Biochemist: The target is a STAS/SEC14 domain-containing protein from Flavobacteriaceae.

Target sequence: MLTKEIELDFGKLYVHENILIAKLDEGILLNVQSNKRLLKLGAEIFKNKDYGYISHRVNSYAVDPMVYIDSAKTSSLKAIAVVSENEMTRKNAEGVEKKFYKDNNCFSVFRTLEEAVVWIKTRI

Starting minibinder: SNGYTEEELRKMLEEFFDFLSDLIEQLAKSNSKKDRENAQILQMALQQFQTLLKRIPAREVWEFLVDFVKDFEDPETRKIMIKKLNEIANQ

Computed backbone of the complex, before any changes:
Amino acid sequence: MLTKEIELDFGKLYVHENILIAKLDEGILLNVQSNKRLLKLGAEIFKNKDYGYISHRVNSYAVDPMVYIDSAKTSSLKAIAVVSENEMTRKNAEGVEKKFYKDNNCFSVFRTLEEAVVWIKTRI
Amino acid sequence: SNGYTEEELRKMLEEFFDFLSDLIEQLAKSNSKKDRENAQILQMALQQFQTLLKRIPAREVWEFLVDFVKDFEDPETRKIMIKKLNEIANQ
């Protein structure tokens, strides 16, 4: 797997084809300001071409609901996948977080990264 | 006219939030694992809706809330919430 690694002060990002994969740090709050940094990176890395984002939740962190509302305004970001081995994390993402994103068909929750990558490719 | 004012929607949301707080407390004390999991989901949702109400118009928060309630996975909990939502909307 060809993977470019990007280090941030709140986590690590990985680039795989047209997918931005985030492993963010334990205990952080992903808010509108920090999410705008992720959106800017996505736009720059993929040269404003369509891309997908995977929230790979190895660590526990919070997401401000305004992040999803704000992310929905980014035309090149086509889909968001949440990946977690934790059942409750997946239920919260599916039942709550998904509702704040523009189109339910563009937000999905998976147990494994492999499932998320396959799904994202159908959206970009 | 065609709907509720901002102030009316805020009062409706606050009433529903109070109802949710009570429902969450009841579910959290349940012997059922499913009920306790539903309590956790509702607690996260309540926090998110309260956060949104500070930042976006009450009408938009109400629309998110209605969609959330109608799509809630557990049918018993969904039914209880829909009933309350309808009671508030018919005041």

All structures and binding effects here are computed, not measured.

The first step changes the binder's glutamate 37 to glycine, isoleucine 41 to methionine, aspartate 67 to asparagine and phenylalanine 68 to tryptophan. What happens?

Structural biologist: On the target, the original glutamate pairs with Lys91, the isoleucine touches Met88, the aspartate grazes Lys99 and the phenylalanine meets Gly95. The variant ranks far worse and cannot be placed reliably. Glycine may weaken binder helix 2.

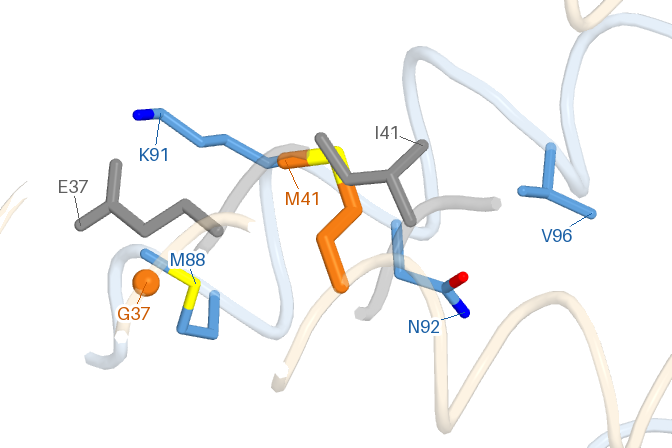
Isoleucine 41 to methionine and glutamate 37 to glycine (old gray, new orange), with target Met88 and Lys91 in blue. These views use one predicted model apiece and draw its polar contacts as dashes; only those that persist from model to model count as bonds in the text.

Biochemist: What about glutamate 37 to isoleucine, leucine 52 to tyrosine, arginine 55 to tryptophan and aspartate 71 to alanine?

Structural biologist: The charged residues pair with target Lys91, Asp64 and Lys99; the leucine touches Pro65, Met66 and Phe100. Computed binding drops sharply, leaving the docking uncertain, plausibly because those salt bridges disappear.

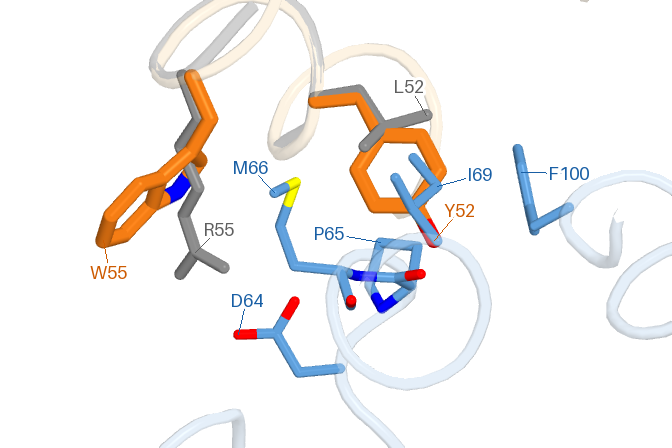
Leucine 52 to tyrosine and arginine 55 to tryptophan, overlaid on the earlier pose near target Asp64 and Met66.

Biochemist: And glutamate 37 to aspartate with phenylalanine 68 to isoleucine?

Structural biologist: The glutamate contacts target Met88 and Lys91, the ring Gly95. This ranks better and becomes the parent sequence. Aspartate keeps the salt bridge, while isoleucine meets target Val96 and Lys99, perhaps fitting more comfortably than a ring.

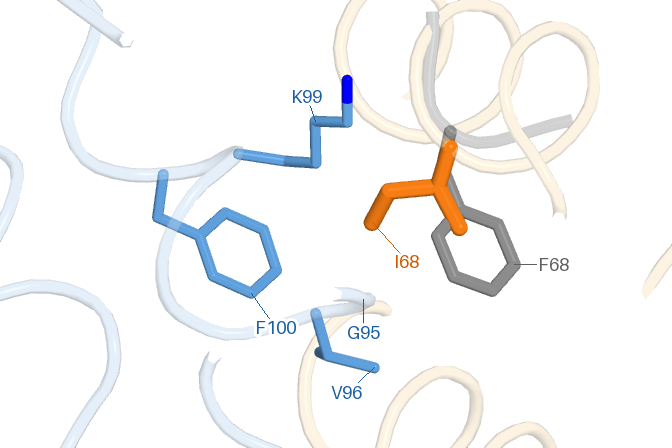
Phenylalanine 68 to isoleucine, beside target Gly95, Val96 and Lys99.

Biochemist: Glutamine 40 to serine, phenylalanine 64 to proline, aspartate 67 to glutamate and aspartate 71 to leucine?

Structural biologist: The glutamine touches target Met88; the others gather around Lys99. Predicted affinity falls steeply, with no dependable arrangement. Proline probably disrupts binder helix 3.

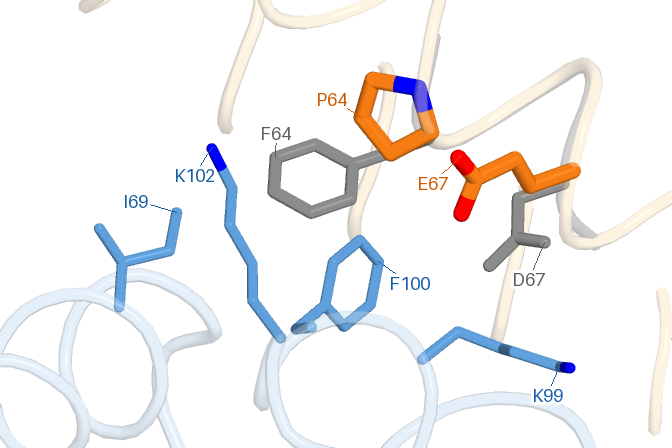
Phenylalanine 64 to proline and aspartate 67 to glutamate, overlaid on the earlier pose near target Lys99.

Biochemist: How do phenylalanine 64 to leucine and aspartate 71 to arginine fare?

Structural biologist: The ring lies against target Ile69, Lys99, Phe100 and Lys102, and the aspartate pairs with Lys99. The design ranks far worse, its placement unresolved. Arginine may repel that lysine.

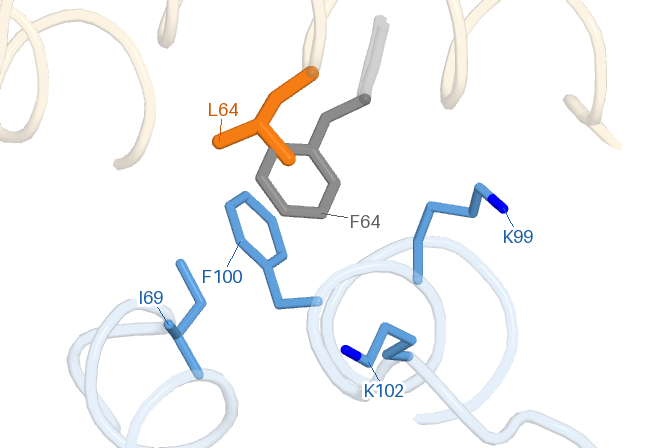
Phenylalanine 64 to leucine, beside target Ile69 and Phe100.

Biochemist: Alanine 45 to valine with phenylalanine 64 to tryptophan?

Structural biologist: The alanine rests on target Val96, the ring by Ile69 and Phe100. Computed binding goes far down, and no convincing complex emerges. Either larger side chain could crowd the interface.

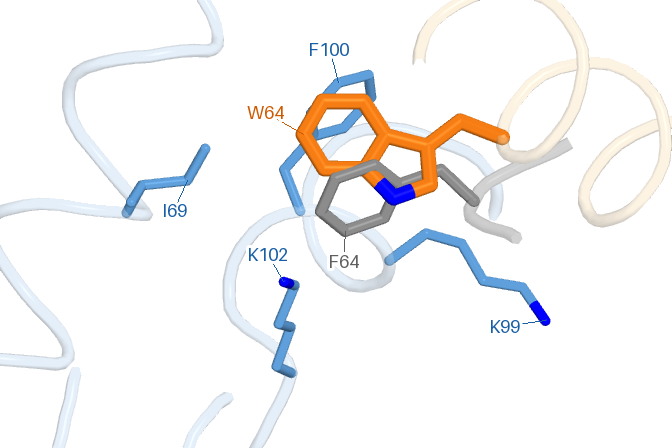
Phenylalanine 64 to tryptophan, near target Ile69 and Phe100.

Biochemist: What of methionine 44 to asparagine and glutamine 48 to methionine?

Structural biologist: On helix 2, the old methionine touches target Asn92, Val96 and Glu97, and the glutamine Pro65 and Phe100. These replacements are expected to enhance affinity and are carried forward. Asparagine hydrogen-bonds to target Asn92, while the new methionine covers Pro65 and Phe100. Each seems better matched to its partners' polarity.

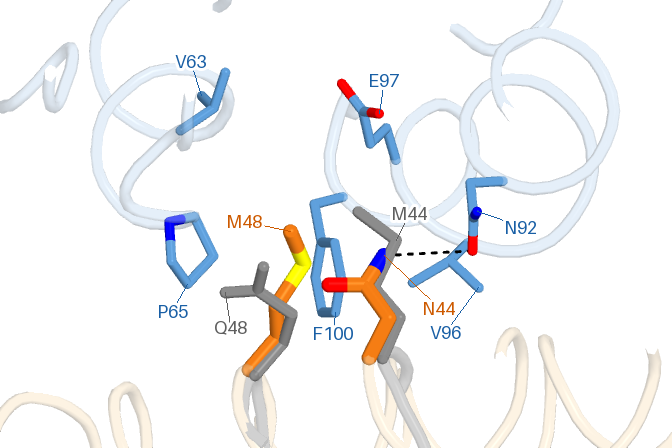
Glutamine 48 to methionine and methionine 44 to asparagine, with target Pro65, Asn92 and Phe100.

Biochemist: Asparagine 38 to serine and glutamine 40 to glutamate?

Structural biologist: Only the glutamine has a steady partner, target Met88. The ranking is essentially unchanged, so the parent sequence stays. Glutamate keeps that contact, probably through its similar shape.

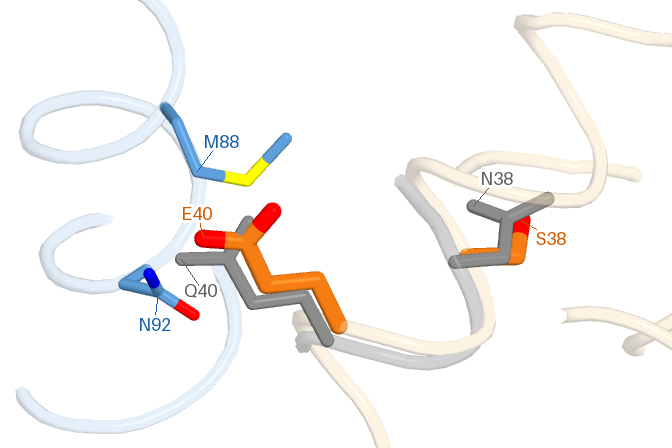
Glutamine 40 to glutamate and asparagine 38 to serine, with target Met88 and Asn92.

Biochemist: Now isoleucine 41 to asparagine, arginine 55 to asparagine, isoleucine 56 to methionine and phenylalanine 64 to serine?

Structural biologist: In that order, they touch target Met88, pair with Asp64, brush Met66 and cover Phe100. This step ranks far worse, without a trustworthy pose. Polar residues at 41 and 64 likely sacrifice hydrophobic packing.

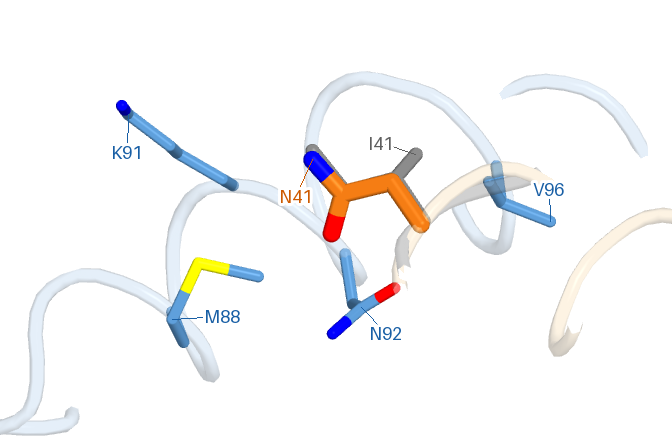
Isoleucine 41 to asparagine, overlaid on the earlier pose near target Met88 and Lys91.

Biochemist: Phenylalanine 49 to tryptophan and aspartate 67 to tyrosine?

Structural biologist: They start against target Phe100 and Lys99, respectively. Computed binding declines greatly. Tyrosine adds a hydrogen bond to target Asn104, but binder Asn44 loses its own, suggesting that the bulk shifts the interface.

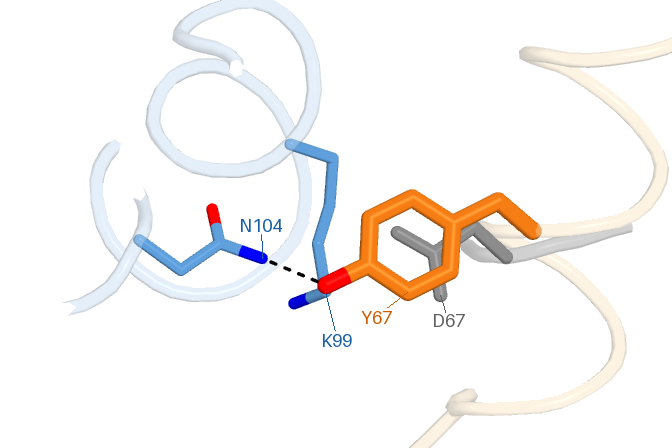
Aspartate 67 to tyrosine, with target Lys99 and Asn104.

Biochemist: And methionine 48 to phenylalanine with leucine 52 to isoleucine?

Structural biologist: Both originals touch target Pro65 and Phe100. The pair ranks worse. The ring also reaches target Val96 and Glu97, yet binder Asn44 loses its hydrogen bond, possibly nudged by its stiffer neighbor.

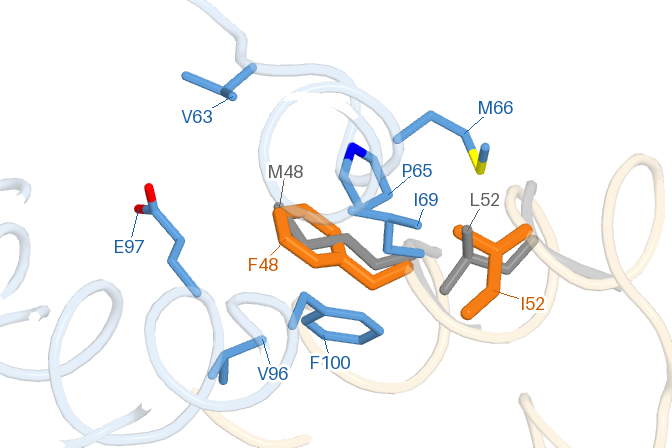
Methionine 48 to phenylalanine and leucine 52 to isoleucine, around target Pro65 and Phe100.

Biochemist: Arginine 55 to proline and aspartate 67 to asparagine?

Structural biologist: The arginine engages target Asp64 and Met66, the aspartate Lys99. A large reduction in affinity is expected. Proline finds no lasting partner, and binder Thr51 and Leu52 leave target Pro65, perhaps because the end of helix 2 distorts.

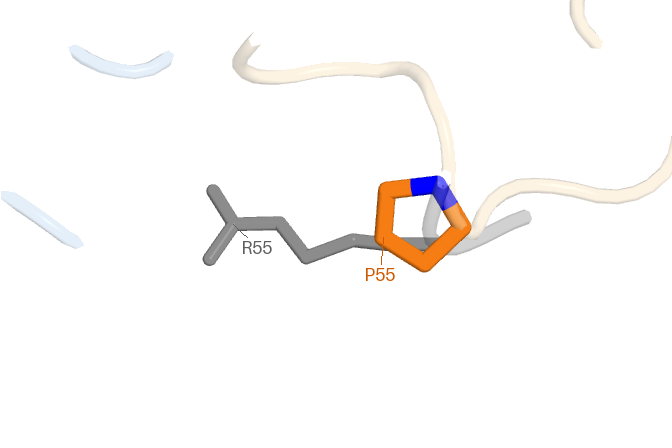
Arginine 55 to proline, with the old binder overlaid on the new pose and no target residue close enough to draw.

Biochemist: Isoleucine 41 to leucine and alanine 45 to glutamate?

Structural biologist: The isoleucine meets target Met88 and Lys91, the alanine Val96. The result ranks far worse, with docking left in doubt. A long, charged residue probably suits that valine poorly.

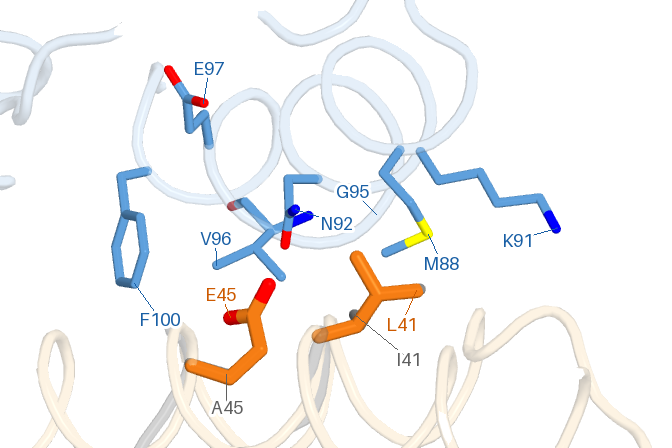
Isoleucine 41 to leucine and alanine 45 to glutamate, overlaid on the earlier pose near target Met88 and Val96.

Biochemist: What about leucine 52 to alanine, glutamate 63 to aspartate, phenylalanine 64 to isoleucine and methionine 81 to leucine?

Structural biologist: The leucine touches target Pro65, Met66 and Phe100, and the ring Ile69, Lys99 and Phe100; the others lack steady target contacts. Computed binding goes up, giving a new parent sequence. Alanine retains Pro65 and isoleucine Lys99 and Phe100, while binder Met48 gains target Glu97 and binder Ile56 gains target Ile69. Smaller side chains may let the helices settle, though no replacement can be credited alone.

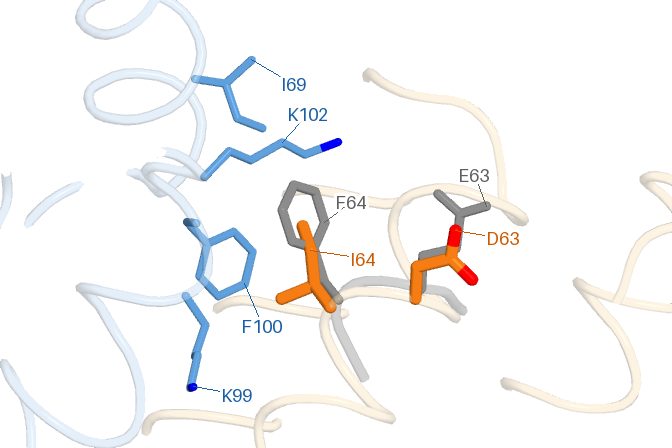
Phenylalanine 64 to isoleucine and glutamate 63 to aspartate, with target Lys99 and Phe100.

Biochemist: Isoleucine 68 to serine and aspartate 71 to tyrosine?

Structural biologist: Both contact target Lys99, the isoleucine also Val96. This ranks far worse. The binder docks differently, serine hydrogen-bonding to target Asn92 and tyrosine meeting Glu87, Met88 and Lys91, presumably because the hold around Lys99 is gone.

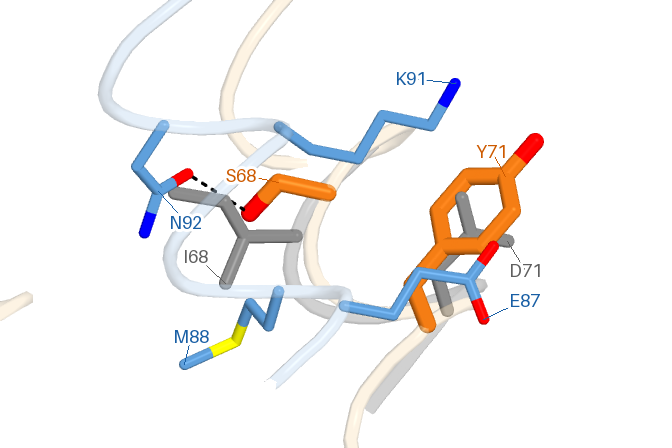
Isoleucine 68 to serine and aspartate 71 to tyrosine near target Met88 and Asn92, with the old binder overlaid on the new pose.

Biochemist: Isoleucine 41 to leucine, alanine 45 to tyrosine, isoleucine 56 to tryptophan and aspartate 71 to glutamate?

Structural biologist: Their target partners include Met88, Val96, Met66 and Lys99, respectively. Computed binding plunges, and no orientation is credible. Tyrosine may not fit where alanine sits.

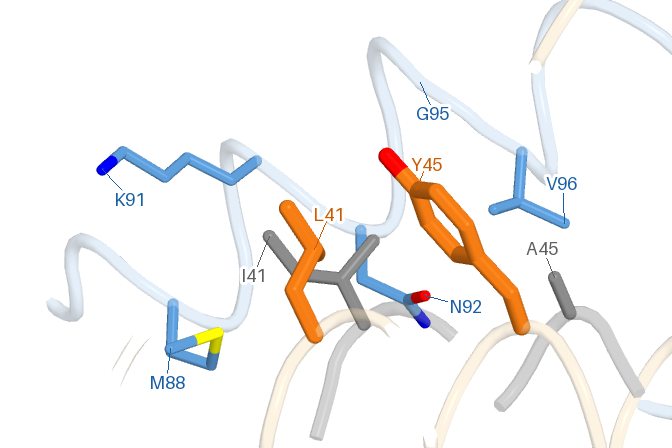
Isoleucine 41 to leucine and alanine 45 to tyrosine, with target Met88 and Val96.

Biochemist: How about aspartate 37 to glutamate, isoleucine 41 to methionine, isoleucine 64 to phenylalanine and isoleucine 68 to phenylalanine?

Structural biologist: The first two touch target Met88, the others the Val96, Lys99 and Phe100 patch. The variant ranks far worse. Glutamate pairs with target Lys91, but methionine misses Met88 and binder Phe68 only skims the surface. Lost packing apparently outweighs the salt bridge.

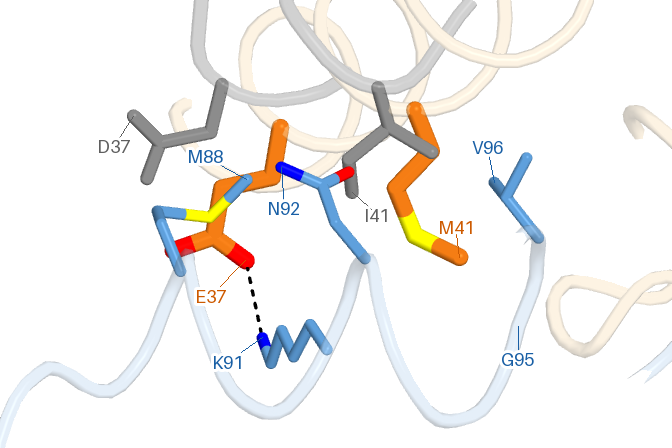
Isoleucine 41 to methionine and aspartate 37 to glutamate, beside target Met88 and Lys91.

Biochemist: Aspartate 37 to leucine and alanine 52 to tryptophan?

Structural biologist: They rest on target Met88 and Pro65. The change is expected to reduce affinity greatly. Leucine keeps Met88, and tryptophan hydrogen-bonds to the Pro65 backbone while adding Met66, Ile69 and Phe100. These contacts do not explain the loss.

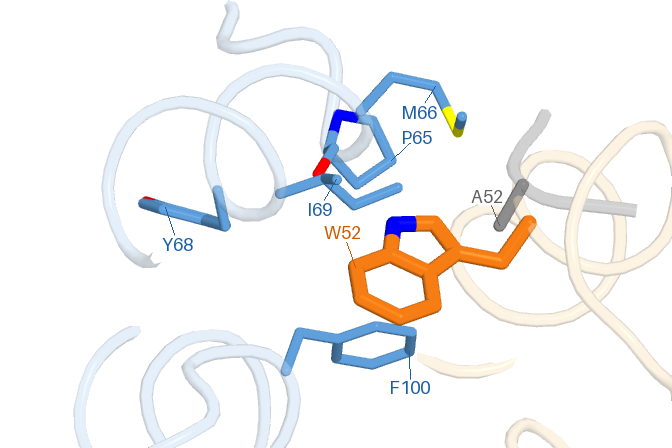
Alanine 52 to tryptophan, among target Pro65, Met66 and Phe100.

Biochemist: Methionine 48 to valine, arginine 55 to alanine, glutamate 60 to glycine and aspartate 71 to alanine?

Structural biologist: The methionine touches target Pro65, Glu97 and Phe100, the arginine Met66 and the aspartate Lys99; the glutamate has no regular partner. Computed binding goes down sharply. Valine trades Glu97 for Val96, and the Lys99 salt bridge and Asn92 hydrogen bond vanish, which probably contributes.

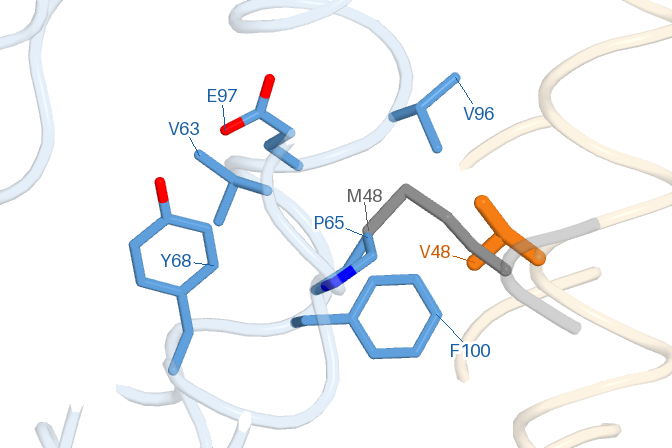
Methionine 48 to valine, near target Pro65, Val96 and Phe100.

Biochemist: Which design ranks best overall?

Structural biologist: The current parent sequence, which ranks far better than the start. It carries Asp37, Asn44, Met48, Ala52, Asp63, Ile64, Ile68 and Leu81.

Its sequence: SNGYTEEELRKMLEEFFDFLSDLIEQLAKSNSKKDRDNAQILQNALQMFQTALKRIPAREVWDILVDIVKDFEDPETRKILIKKLNEIANQ

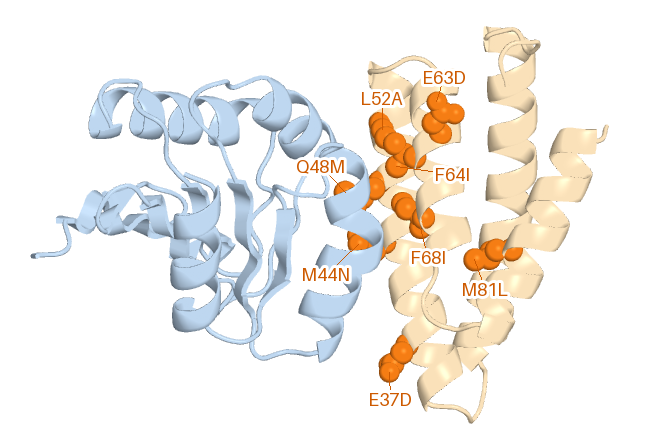
The final complex, target pale blue and binder pale orange, with changed side chains as orange spheres.

Biochemist: So what does this target want?

Structural biologist: The predictions favor modestly sized nonpolar side chains: binder Ile41 against target Met88, alanine at 45 against Val96, methionine at 48 across Pro65 and Phe100, alanine at 52 beside Pro65, and isoleucines at 64 and 68 along Lys99. They also favor asparagine at 44 for target Asn92 and aspartate at 71 for target Lys99.

They disfavor helix prolines, polar residues at binder positions 41, 64 and 68, enlarging 45, and adding bulky rings, even ones that make extra contacts. Because the replacements come in groups, each single-position preference remains an inference.